The target is a bacterial heme-binding protein: MALTLAEANRVVEAAIAKAGEMNIKISVAVCDAGGRLVAFNRMDGAFFAGGFGSQGKAIASAAFARPSGAIDPTRAIVQCIREAEGDHMIPSQGGMPIIRNGVIEGGCGVGGGTSEQDEECAQAGIAAL

The starting design is a 63-residue minibinder: MEELYELLDELDKFPFDRYYRRNFRRMREFLKNNPDLDEEEKELFRAYLKSMLQYAKDEKKRR

The two are predicted to dock like this:
């Protein structure tokens, strides 16, 4: 079953709730298995460049079905795929794959905190599913 | 390597637009030019192709 908008919105809201607990301001993006954006929110005061960061990390996590921080960006195949995807993919820490019953359904990416904080927020978002 | 080409063949069965068809062609070229990919690179490529295939299957179900 493909990830629904309602489910993506739950992920976004839970990630933002986690950011509030951590007293940080984030952008959070959820995409489907093909990297197409489903839901995105930017908290008031969040650094604007984190918006692109969140989307790129979500795409990377979905594409490789693993945390975006676990992707070595220097590998030739990673660069090949990034070029094919138009440089929208950001293989950097802060994104987590959405996998249910062994099936990749999408990715959740966060920007605006430290790399570790971003990843924690992404994980908290996905846990709400 | 054979599994990666089989995944690309499976993707060709879906109605992707010109942008993605070009991308899959580029990926076939990459495989031809890099016959000695290490296991990590094969795994990353496999994961990507499986994600695209899952996306294609999900889109088909929405029809």
């Amino acid at each position: 079953m493909a990830l629904t908008l309602a489910e993506a919105n739950r992920v976004v809201e839970a990630a933002i709730a986690k950011a509030g607990e951590m007293n940080i301001k984030i952008s959070v993006a959820v995409c489907d298995a093909g990297g197409r954006l489903v839901a995105f929110n930017r908290m008031d005061g969040a650094f604007f460049a984190g918006g692109f960061g969140s989307q790129g990390k979500a795409i990377a996590s979905a594409a490789f079905a693993r945390p975006s921080g676990a992707i070595d960006p220097t590998r030739a195949i990673v660069q090949c795929i990034r070029e094919a995807e138009g440089d929208h993919m950001i293989p950097s820490q802060g994104g987590m794959p959405i996998i249910r019953n062994g099936v990749i359904e999408g990715g959740c990416g966060v920007g605006g905190g430290t790399s570790e904080q971003d990843e924690e927020c992404a994980q908290a978002g996905i846990a709400a599913l | 390597m054979e599994e990666l080409y089989e995944l690309l063949d499976e993707l060709d069965k879906f109605p992707f637009d010109r942008y993605y068809r070009r991308n899959f062609r580029r990926m076939r070229e990459f495989l031809k030019n890099n016959p000695d990919l290490d296991e990590e690179e094969k795994e990353l490529f496999r994961a990507y192709l499986k994600s695209m295939l899952q996306y294609a299957k999900d889109e088909k179900k929405r029809r």

All structures here are computer models, and every effect on binding is predicted from them rather than measured.

Step 1 makes E40D and L44Y in binder helix 3, where E40 forms a salt bridge with target R75 and L44 rests against target F64, R66 and I77. Relative to the starting design, the first incumbent, predicted binding is essentially unchanged. D40 keeps the bridge, while Y44 also reaches target I71 and V78 and hydrogen-bonds to the backbone of A70 and D72. The added contacts bring no net benefit, and neither edit is kept.

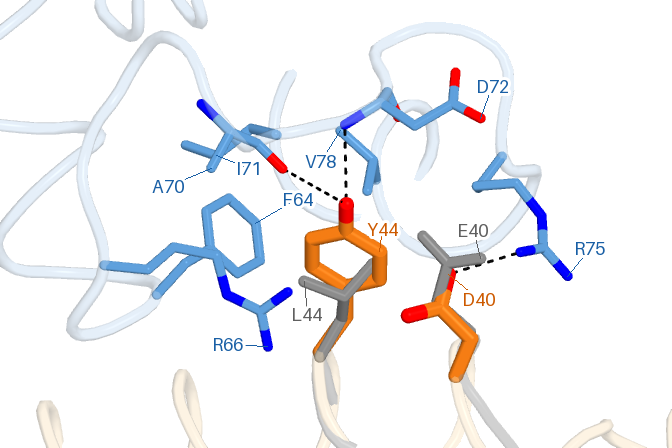
L44Y and E40D, with old side chains gray, new ones orange and target residues, including F64, R66, D72 and R75, blue. Throughout, dashed lines are the polar contacts of just the one model drawn; the discussion ignores those that don't recur across predictions.

Step 2 makes F45L at a helix 3 position touching target I77. The model indicates improved binding, and the variant becomes the incumbent. L45 still touches I77, and binder R26 and M27 now meet target A84 and I81, respectively. The smaller side chain may let helix 2 settle closer.

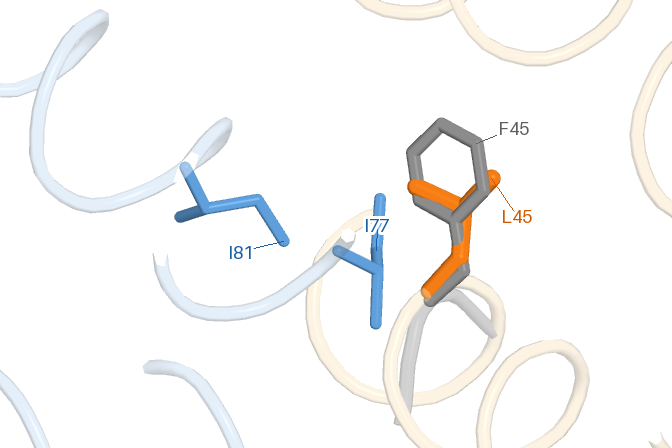
F45L beside target I77 and I81.

Step 3 makes R26V in helix 2, where the arginine lies against target A84. The variant is predicted to bind about as well as the incumbent and is not kept. V26 only grazes target C80, suggesting that the arginine's contact is dispensable.

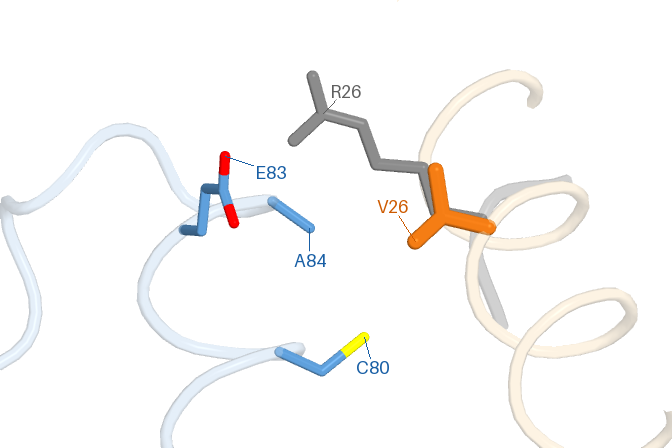
R26V near target C80, E83 and A84.

Step 4, A47R, replaces a helix 3 alanine touching target F64. The predicted call is no real change, so A47 stays. R47 hydrogen-bonds to the backbone of target F64 and A65 but brings positive charge near target R66, and the binder's salt bridges from E41 and E43 disappear. Gains and losses may cancel.

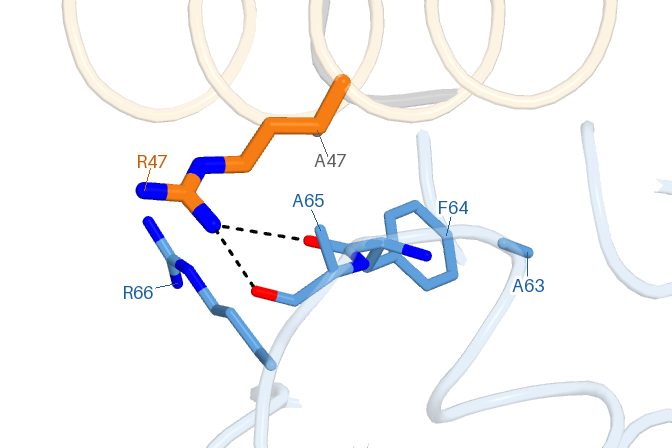
A47R with target F64, A65 and R66.

Step 5 makes N23R in helix 2, where the asparagine touches target A84 and hydrogen-bonds to its backbone. The edit is expected to be neutral for binding and is set aside. R23 preserves these contacts and forms a salt bridge with target E85, perhaps offset by binder Y19 losing its bond to A84.

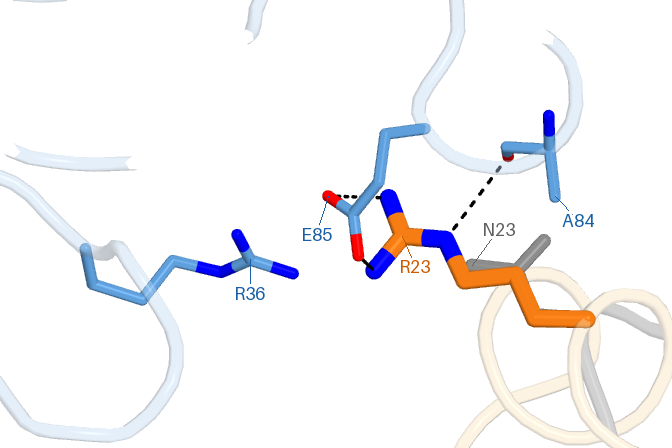
N23R with target R36, A84 and E85.

Step 6, Y48A, replaces a helix 3 tyrosine that lies against target I81 and E85 and hydrogen-bonds to the latter. The model suggests that this severely hinders recognition, and Y48 stays. A48 retains a backbone-to-backbone bond with target A63 and touches F64, but the tyrosine's side-chain contacts vanish, as do contacts from binder Y20, R26 and M27. The ring probably both grips the target and supports helix 2.

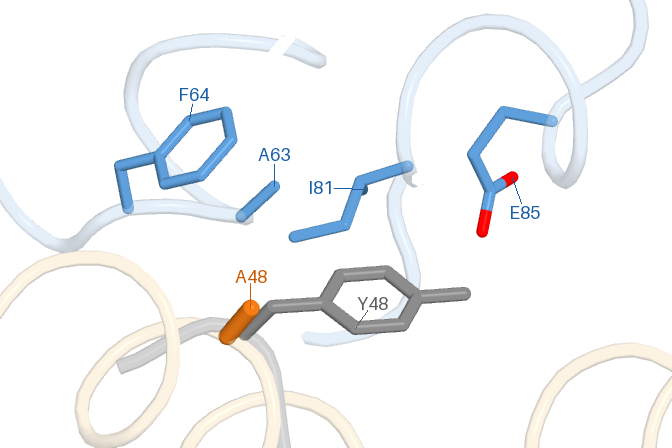
Y48A among target A63, F64, I81 and E85.

Step 7 combines Y20F in helix 2 with E41L in helix 3. Y20 touches and hydrogen-bonds to target R36; E41 forms a salt bridge with target R75 and bonds to the backbone of A76 and I77. Predicted binding deteriorates sharply against the incumbent, and both edits are dropped. F20 still touches R36, and L41 touches R75 and I77, but their polar bonds are gone, and binder Y19 loses bonds to the target backbone. Leaving polar groups unpartnered may be the cost, though neither edit is isolated.

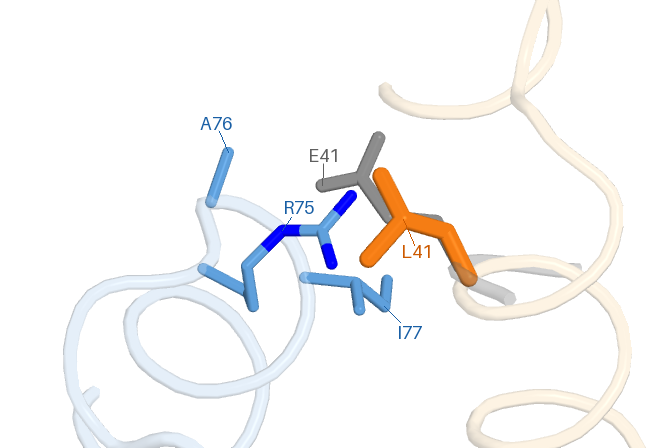
E41L beside target R75, A76 and I77.

Step 8 makes S51M and D58I in helix 3. S51 hydrogen-bonds to the backbone of target A62 and A63, and D58 touches target A2. The model reports greatly impaired binding, and the pair is discarded. The binder cannot be placed reliably, so its new contacts are unknown. Methionine may be too bulky so near the target backbone, but D58I could also be responsible.

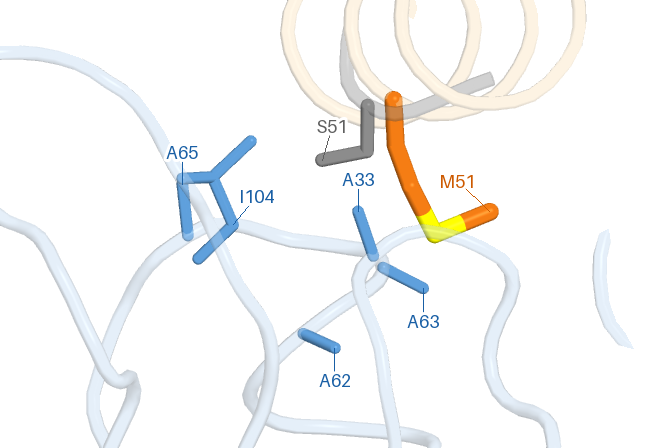
S51M near target A33, A62, A63 and I104.

Step 9, F30W, enlarges a helix 2 ring resting on target A76, I77 and C80. The variant is predicted to bind less avidly than the incumbent, so F30 stays. W30 loses C80, and binder Y19, Y20 and R26 also shed contacts, suggesting that the larger ring shifts the helix.

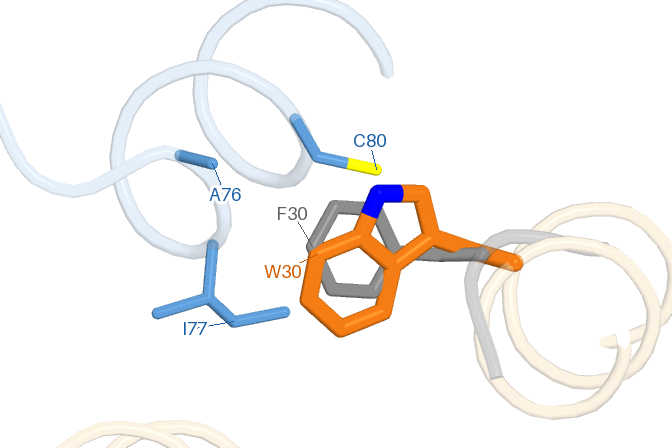
F30W against target A76, I77 and C80.

Step 10 pairs R26M with L44Y. R26 touches target A84, and L44 touches target F64, R66 and I77. The prediction is enhanced binding, and both edits enter the incumbent. M26 lies along target E83 and A84, while Y44 adds target I71 and V78 and a hydrogen bond to the D72 backbone. Broader packing plausibly helps, but L44Y gives no gain alongside E40D in step 1, so the credit cannot be assigned to either edit.

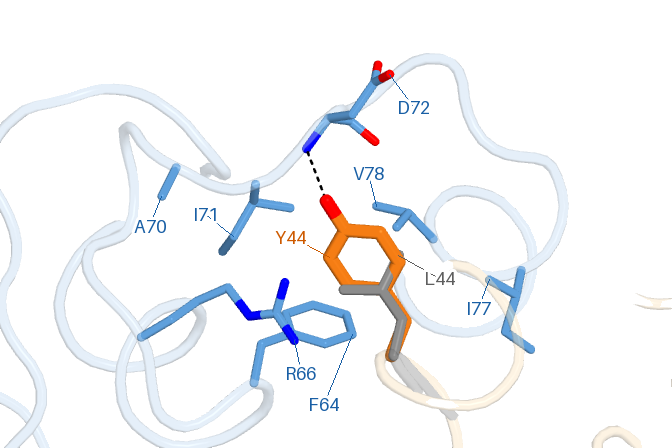
L44Y among target F64, R66, I71, D72, I77 and V78.

Step 11 makes F30I and K50R. F30 covers target A76, I77 and C80, whereas K50 in helix 3 has no stable target contact. The pair amounts to a predicted downgrade and is not kept. I30 reaches only I77, and R50 remains unengaged. Lost ring coverage is the likelier cause, although K50R is not tested separately.

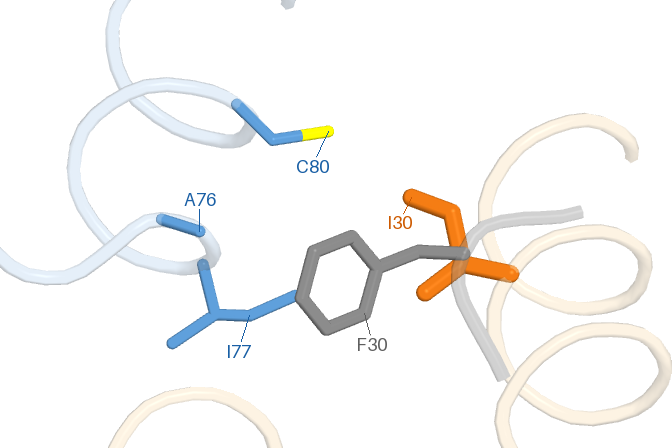
F30I against target A76, I77 and C80.

Step 12 makes E41S and M52Q in helix 3. E41 bonds to target R75 and the backbone of A76 and I77, and M52 touches target G34. The model suggests enhanced recognition, and both edits are carried forward. S41 makes only a hydrogen bond to R75, while Q52 keeps the G34 contact and hydrogen-bonds to its backbone and to target R36. Binder Y19 and Y20 also gain bonds, to target G86 and E85 respectively. These additions may outweigh the losses; the edits are not separated, but glutamate is evidently not required at position 41.

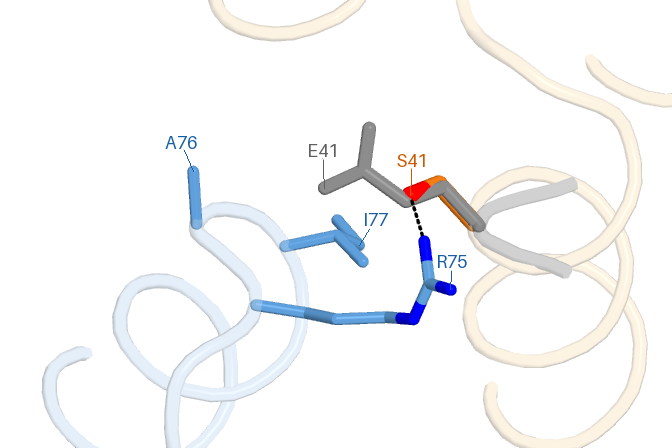
E41S beside target R75, A76 and I77.

Step 13 makes F14I and D17E in a binder loop, where neither residue consistently meets the target. Predicted binding deteriorates, and the incumbent stands. The new residues also lack stable contacts, but binder Y19 loses its hold on target E85 and G86. The loop may help position helix 2, although direct contacts do not explain the result.

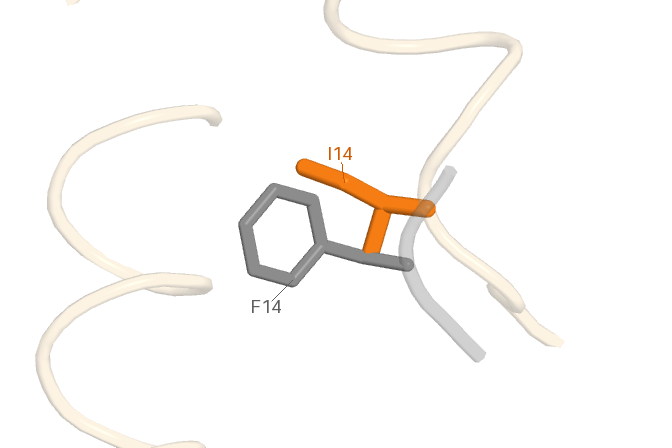
F14I, with no target residue near enough to draw.

Step 14, R21I, changes a helix 2 residue with no lasting target contact. The model returns essentially unaltered binding, and R21 stays. I21 is likewise unengaged, which probably explains the tolerance.

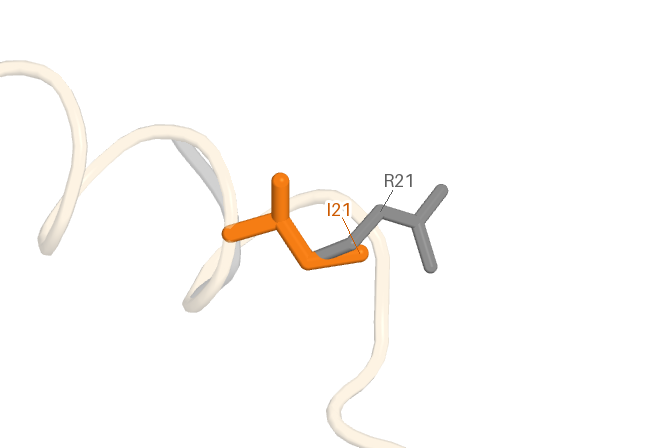
R21I, with no target residue close enough to show.

Step 15 combines D17E with M27L. D17 has no stable target partner, while M27 in helix 2 rests on target C80 and I81. The variant is expected to bind less avidly than the incumbent and is dropped. E17 gains a salt bridge with target R36, but binder Q52 loses its bond there, and L27 only brushes target I77, C80 and I81. Either change could contribute.

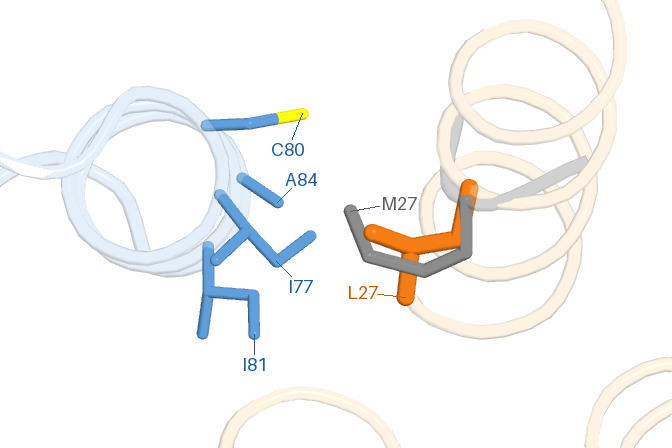
M27L near target I77, C80, I81 and A84.

Step 16 pairs R21I, away from the interface, with M27L, again replacing the methionine on target C80 and I81. The predicted call is reduced binding, and neither edit is kept. I21 remains unengaged, and L27 again makes only glancing contact. Because R21I alone is neutral, M27L is the probable cause, presumably because leucine lacks methionine's reach.

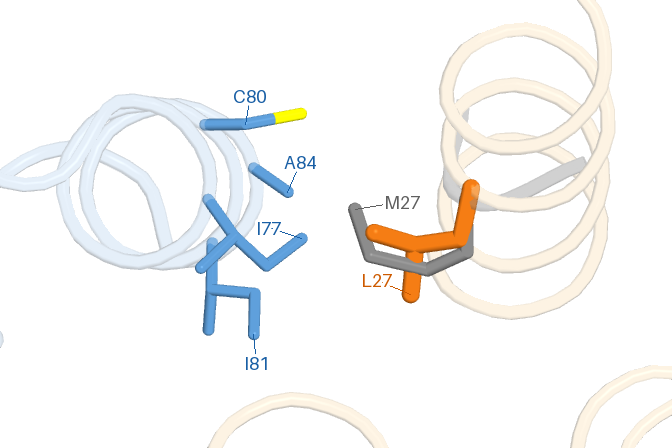
M27L with target I77, C80, I81 and A84.

Step 17 makes E6A and M26I. E6 in helix 1 has no stable target contact, and M26 lies along target E83 and A84. The pair is expected to be neutral for binding, and the incumbent stands. A6 is unengaged and I26 only skims target C80 and A84, suggesting, as R26V does, that close packing here matters little.

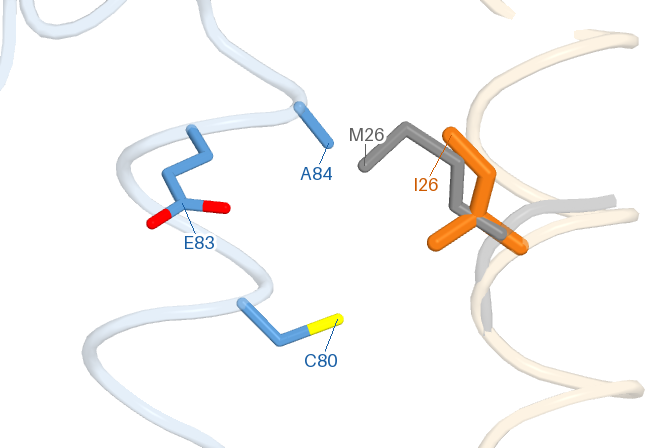
M26I near target C80, E83 and A84.

The best design carries R26M, E41S, L44Y, F45L and M52Q, has a confidently modelled interface, and is predicted to bind far better than the start: MEELYELLDELDKFPFDRYYRRNFRMMREFLKNNPDLDEESKEYLRAYLKSQLQYAKDEKKRR

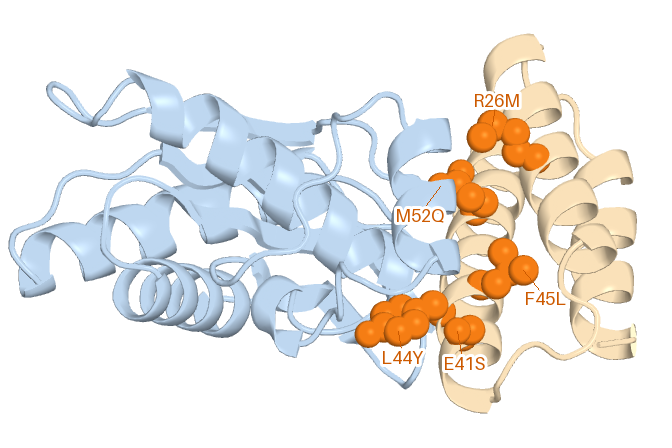
The final complex, with the target pale blue, the binder pale orange and side chains that differ from the start as orange spheres.

The predictions favor a binder whose helices 2 and 3 cover the largely nonpolar target surface around F64, I77, C80 and I81. On the binder, they favor tyrosine at 48, phenylalanine at 30, a long, flexible methionine at 27 and leucine over phenylalanine at 45. Tyrosine at 44 extends the coverage, though its gain appears only together with M26, at an otherwise tolerant position.

Around this core, the favored design offers hydrogen-bonding side chains: binder Y19 and Y20 toward target A84 to G86, S41 toward target R75, S51 toward the target backbone at A62 and A63, and Q52 toward target G34 and R36. Support for these comes from modelled contacts and paired edits. The predictions argue against truncating binder Y48, resizing F30 or shortening M27, and against the paired edits that strip polar groups from the interface or alter the loop at 14 and 17. Extra polar contacts from arginine at binder position 23 or 47 bring no predicted gain.